Side-chain replacements in a nanobody designed against Brevundimonas Bsl6731

The target is the Bsl6731 protein from Brevundimonas: MSDALPDRLSVDPDSPFHNAELLARGVGIRFKGEEKTNVEEYCVSEGWVRLAVGNRVDRRGKALTVKLQGPVEPFIKGE

The starting nanobody, numbered sequentially along its chain: QVQLQESGGGSVQAGGSLKLSCAASGRSFSYLNMGWFRQAPGQDREFVATINSDGNTLYADSVKGRFTISRDNAKNTGYLQMNSLKPEDTAVYYCAARYSLNSVSLGGASYWGQGTQVTVSS

The predicted pose of the binder on its target:
Amino acid sequence: MSDALPDRLSVDPDSPFHNAELLARGVGIRFKGEEKTNVEEYCVSEGWVRLAVGNRVDRRGKALTVKLQGPVEPFIKGE
Amino acid sequence: QVQLQESGGGSVQAGGSLKLSCAASGRSFSYLNMGWFRQAPGQDREFVATINSDGNTLYADSVKGRFTISRDNAKNTGYLQMNSLKPEDTAVYYCAARYSLNSVSLGGASYWGQGTQVTVSS
Repeated sequence: MSDALPDRLSVDPDSPFHNAELLARGVGIRFKGEEKTNVEEYCVSEGWVRLAVGNRVDRRGKALTVKLQGPVEPFIKGE
Repeated sequence: QVQLQESGGGSVQAGGSLKLSCAASGRSFSYLNMGWFRQAPGQDREFVATINSDGNTLYADSVKGRFTISRDNAKNTGYLQMNSLKPEDTAVYYCAARYSLNSVSLGGASYWGQGTQVTVSS
């Protein structure tokens, strides 16, 4: 079975791009060649990540994020 | 789905210590961020501490130096060691968790325990 990571993945359980099975395996992100923390969502084909802003939330209780453009490389941690 | 169950709450005199536990069931705890919020009567829920799957931690300024968060991924359990307790630490303490992509954040947590009461008397 393939362990390929999807083009787009979100930690938000209400997102259509959420995948709890993949997230439970431990996913890391390199952004612009550096391992990035606080990633809430990525998209490889469109070239962006959404980063959490501390512990802040929006009006719906979702993590407040900022979007950064650049090359994205997801990977499975621990392999 | 992930279920969280707190334990270890109770009453203690100021200056004392308590250790809270948060047992997770359902999916593996290993790749969740987990942590603690607290809510005193008439107050908004307040962030206390978080620990991610790699062991990185973040604490609220009000508890830094007194509280220590830890986790045992083999037991699917997180812990909050609370030392030098003060009456203002009195609250219901909630365990919370979320998936992350290499984050230490607990904002927007998806899974919550039922809460455990901690009471600190002078």

All structures here are computed, and every effect on binding is a prediction drawn from them, not a measurement.

The first candidate combines S53M in CDR2 with S100V, L101F and L106H in CDR3, and is predicted to bind better than the start, which has no reliable placement on the target. Binder F101 settles into a largely hydrophobic patch that includes target L9, V11, L23, V27, I29, V39 and Y42. Binder H106 rests against target N55, while V100 only grazes the target and M53 makes no lasting contact. Their contributions cannot be separated here, and all four carry forward in the incumbent, the best design so far.

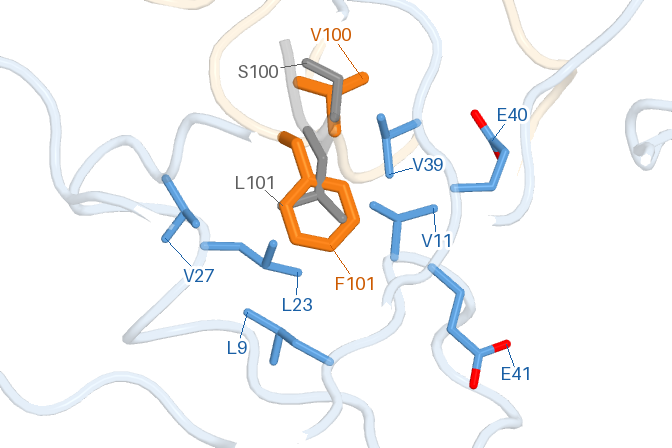
L101F and S100V near target L9, V11, L23 and V27, with old side chains gray, new ones orange and target residues blue. These views use one predicted model apiece and draw its polar contacts as dashes; the description keeps to bonds found in a majority of the models.

With S30A, Y31F, Y99S and G107S, predicted affinity is far lower. No dependable complex forms in the model. In the incumbent, Y99 lies against target V11, P13, H18, A20 and L23, a surface that serine is probably too small to cover, though the other replacements may share the blame.

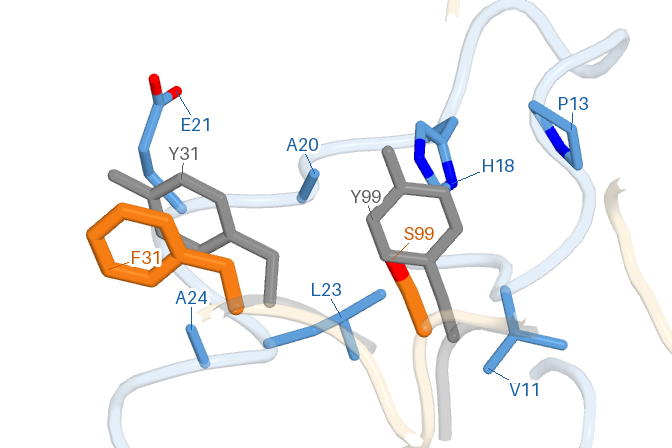
Y99S and Y31F near target P13, H18, A20, L23 and A24.

S110Y, in CDR3, leaves predicted affinity essentially unchanged. The tyrosine keeps the serine's contact with target P13, reaches target D12 and K62, and hydrogen-bonds to target E40 and the A63 backbone. Contacts also shift elsewhere, with no net benefit, and the incumbent stands.

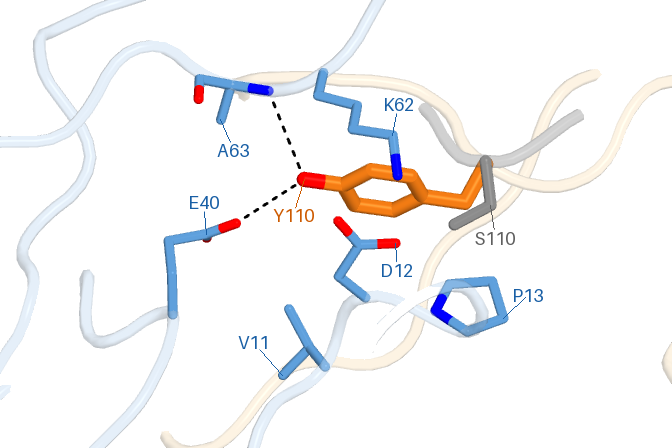
S110Y with target D12, P13, E40, K62 and A63.

The CDR3 pair S105R and G107P outperforms the incumbent in silico and is retained. Binder position 105 exchanges packing against target N38 for a glancing contact with N55. Position 107 gives up a backbone hydrogen bond to target A63 and instead packs against N55. Proline restricts the backbone and may preorganize the loop, but neither replacement is tested alone.

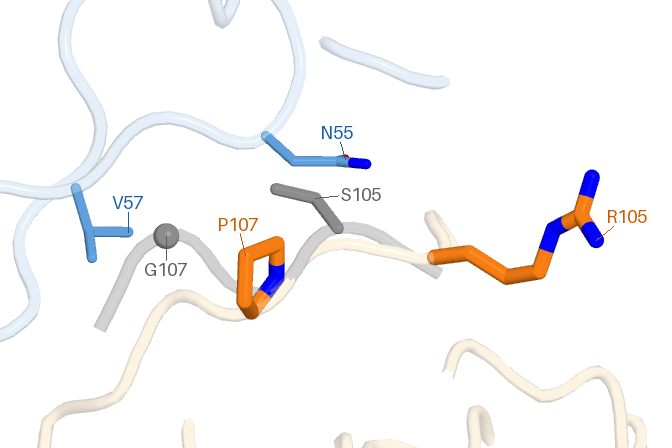
G107P and S105R near target N55 and V57, with the old binder laid onto the new pose.

V100A is predicted to bind worse, so valine stays. Both side chains only brush target V11, and binder R27 even gains a salt bridge to target E21. The contacts do not explain the decline.

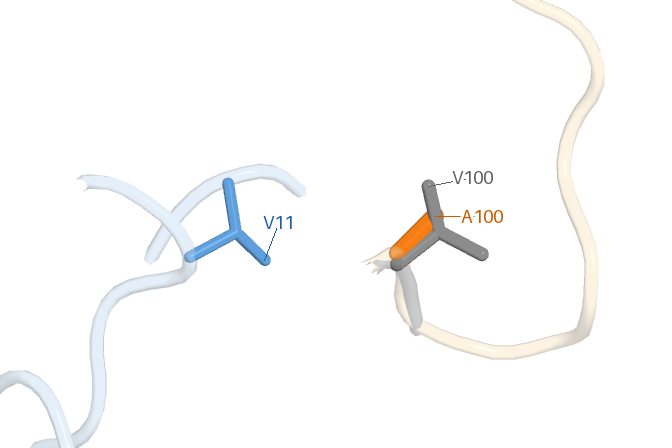
V100A beside target V11.

A candidate carrying R27S, Y99K, G108A and Y111K underperforms by a wide margin in silico and cannot be placed reliably. The incumbent's Y99 covers A20, L23 and A24 on a target helix, nonpolar residues that probably suit a ring better than a charged lysine. Binder R27's packing against target E21 and the light contacts of binder G108 and Y111 are also at stake.

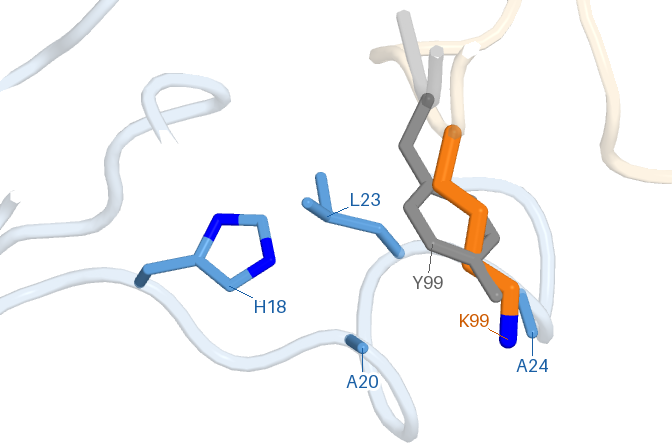
Y99K with target H18, A20, L23 and A24.

R27N, in CDR1, is predicted to bind about as well as the incumbent and is not adopted. Arginine packs against target E21, whereas asparagine merely skims A20 and E21, suggesting that this contact contributes little.

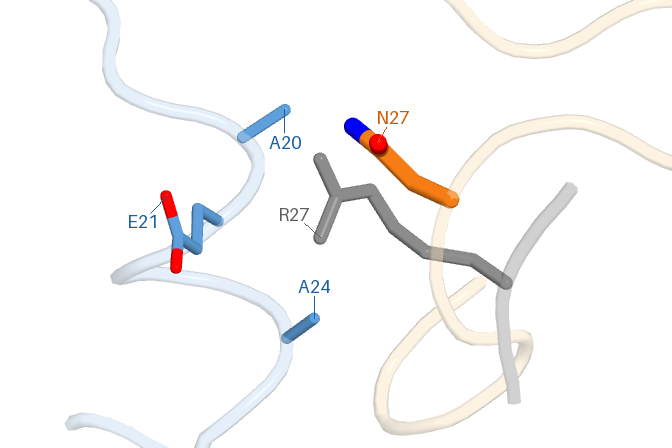
R27N near target A20, E21 and A24.

For R27S, Y31D, F101G and N102H together, predicted affinity is much lower, and no convincing binding mode remains. Glycine removes the ring that fills the target's hydrophobic patch, a likely cause. However, the candidate also alters binder N102, whose backbone pairs with target V27, and Y31, which rests on target R25 and G26.

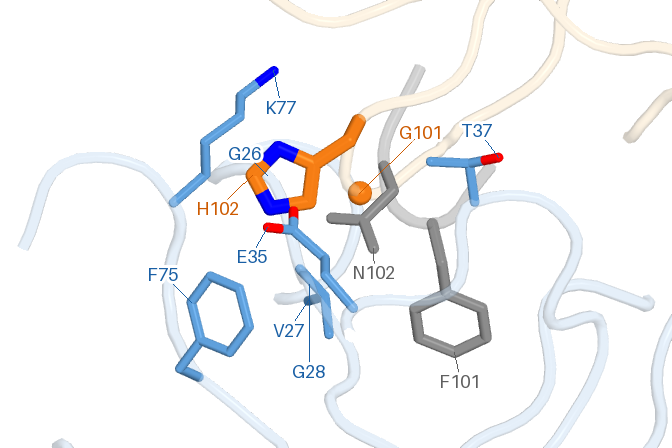
F101G and N102H near target G26, V27, T37 and K77.

Y31R with H106L is predicted to bind far worse, again without a dependable placement. The incumbent's H106 hydrogen-bonds to the backbone of target G54 and packs against N55 and A63. Leucine has no polar side-chain group, and arginine adds positive charge near target R25, so either could be responsible.

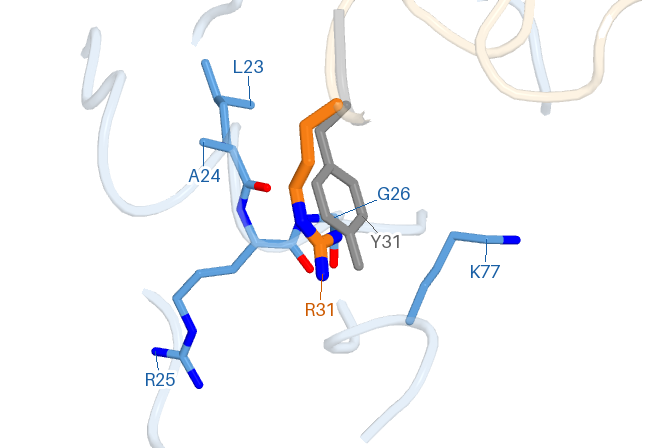
Y31R near target A24, R25 and G26, with the variant laid onto the earlier design's pose.

The pair Y99F and V100I underperforms in silico and is dropped. Phenylalanine preserves packing with target A20, L23 and A24, and isoleucine still only grazes target V11. The backbone hydrogen bond between binder N102 and target V27 disappears, however, suggesting that even conservative replacements can disturb the neighboring loop.

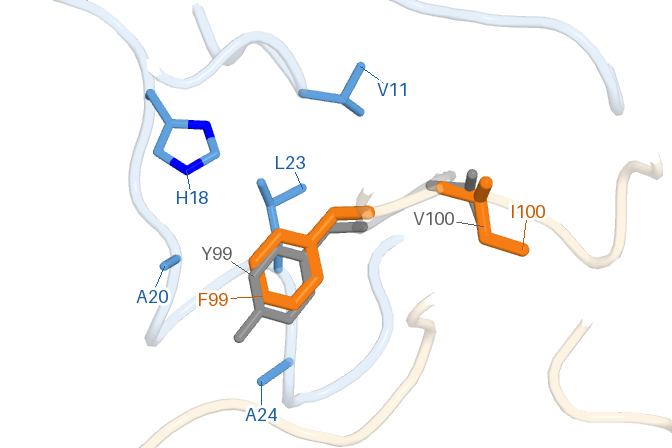
Y99F and V100I with target V11, A20, L23 and A24.

Predicted affinity is higher with Y31V, which joins the incumbent. This CDR1 position moves from target R25 and G26 to the helical A24, where a compact nonpolar side chain may fit more easily. The benefit could also be indirect: among other shifts, binder D54 gains a salt bridge to target K77, and binder F101 reaches target E41.

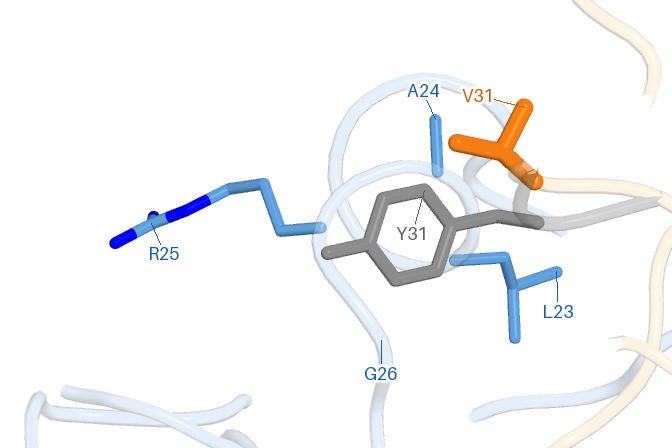
Y31V beside target L23, A24, R25 and G26.

F101L, a return to the starting residue, is predicted to bind far worse. Leucine occupies the same patch but no longer reaches I29, E41 or Y42 on the target's strands. This single replacement suggests that hydrophobicity alone is insufficient and that the larger, flat ring is needed to fill the site. New hydrogen bonds nearby do not compensate, and F101 stays.

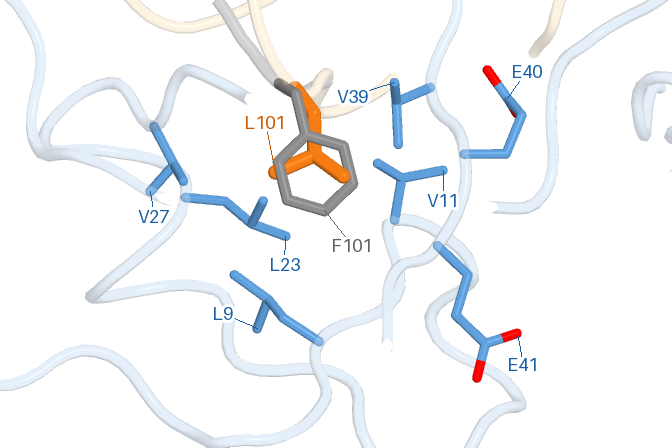
F101L among target L9, V11, L23, V27, V39, E40 and E41.

With L58K, in CDR2, predicted affinity is lower, and leucine is kept. Leucine packs against target N55, whereas the flexible, charged lysine finds no steady partner. The loss of a salt bridge between binder D44 and target R59 may add to the cost.

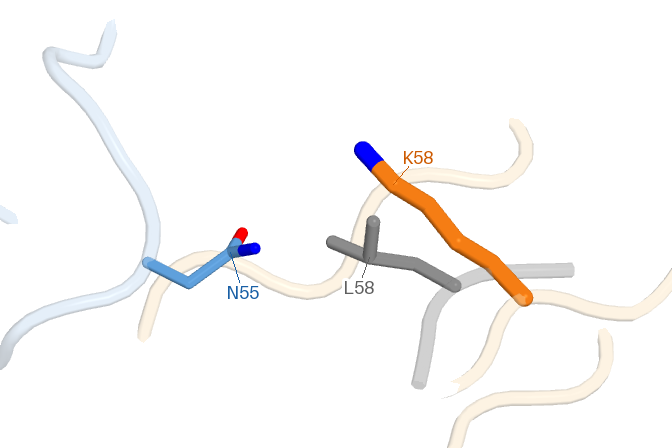
L58K beside target N55.

N102Y outperforms the incumbent in silico and takes its place. The backbone hydrogen bond to target V27 and packing against K77 persist, while the tyrosine adds contact with target G26. This broader packing may outweigh the salt bridges lost by binder D44 and D54.

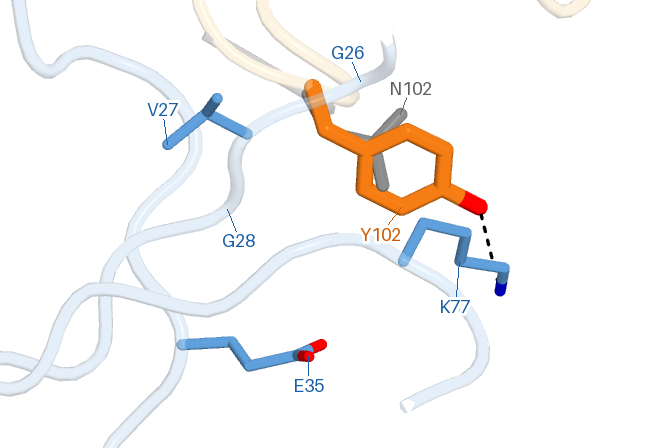
N102Y with target G26, V27 and K77.

At the same position, Y102D is predicted to bind better still and is carried forward. Aspartate gives up target G26 but keeps the V27 backbone bond and forms a salt bridge with target K77, suggesting that complementary charge is worth more here than bulk. Binder H106 also gains a hydrogen bond to target E40.

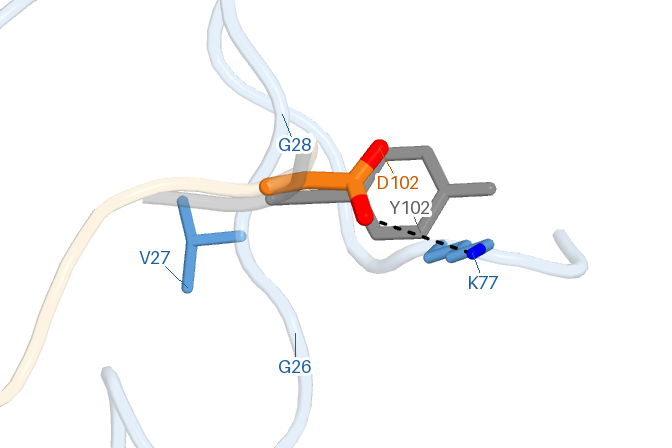
Y102D with target G26, V27 and K77.

The combination of D54G, R98L, Y99E and A109L underperforms severely in silico and yields no trustworthy complex. It removes the side chains that form salt bridges from binder D54 to target K77 and from binder R98 to target E40. It also brings charge toward target A20 and L23 and enlarges binder A109, whose backbone bonds to target G61. No single cause can be assigned.

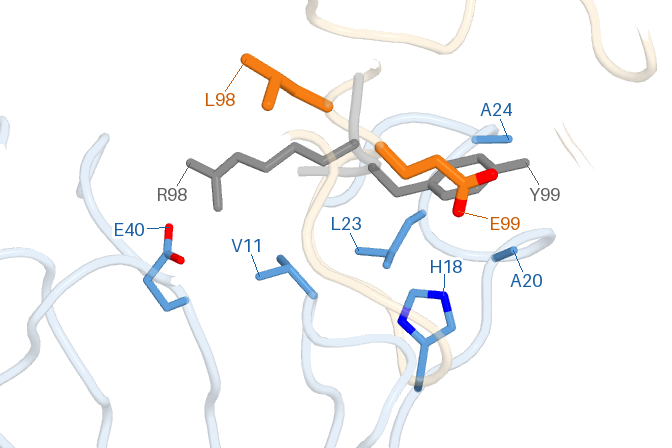
Y99E and R98L near target H18, A20, L23 and E40, with the variant laid onto the earlier design's pose.

The best design overall carries Y31V, S53M, S100V, L101F, N102D, S105R, L106H and G107P, and is predicted to bind far better than the start, with a confidently modeled interface: QVQLQESGGGSVQAGGSLKLSCAASGRSFSVLNMGWFRQAPGQDREFVATINMDGNTLYADSVKGRFTISRDNAKNTGYLQMNSLKPEDTAVYYCAARYVFDSVRHPGASYWGQGTQVTVSS

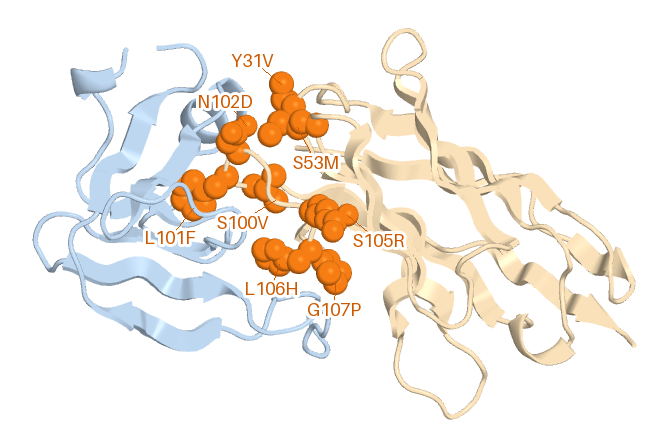
The final complex, with the target pale blue, the binder pale orange and side chains that differ from the start as orange spheres.

Against this target, the predictions favor an interface carried by CDR3. Single replacements support phenylalanine at binder position 101 to fill the hydrophobic patch, aspartate at 102 to pair with target K77 while its backbone bonds to V27, valine at 31 and 100, and leucine over lysine at 58. Support is less direct for binder Y99 against the target helix, R98 and H106 as polar partners of target E40, and P107 against target N55 and V57, since these change only in groups. The predictions disfavor shrinking F101 and, more tentatively, placing small polar or charged residues at binder position 99 or charge at 31. Extra contacts alone, as with S110Y, do not ensure higher predicted affinity.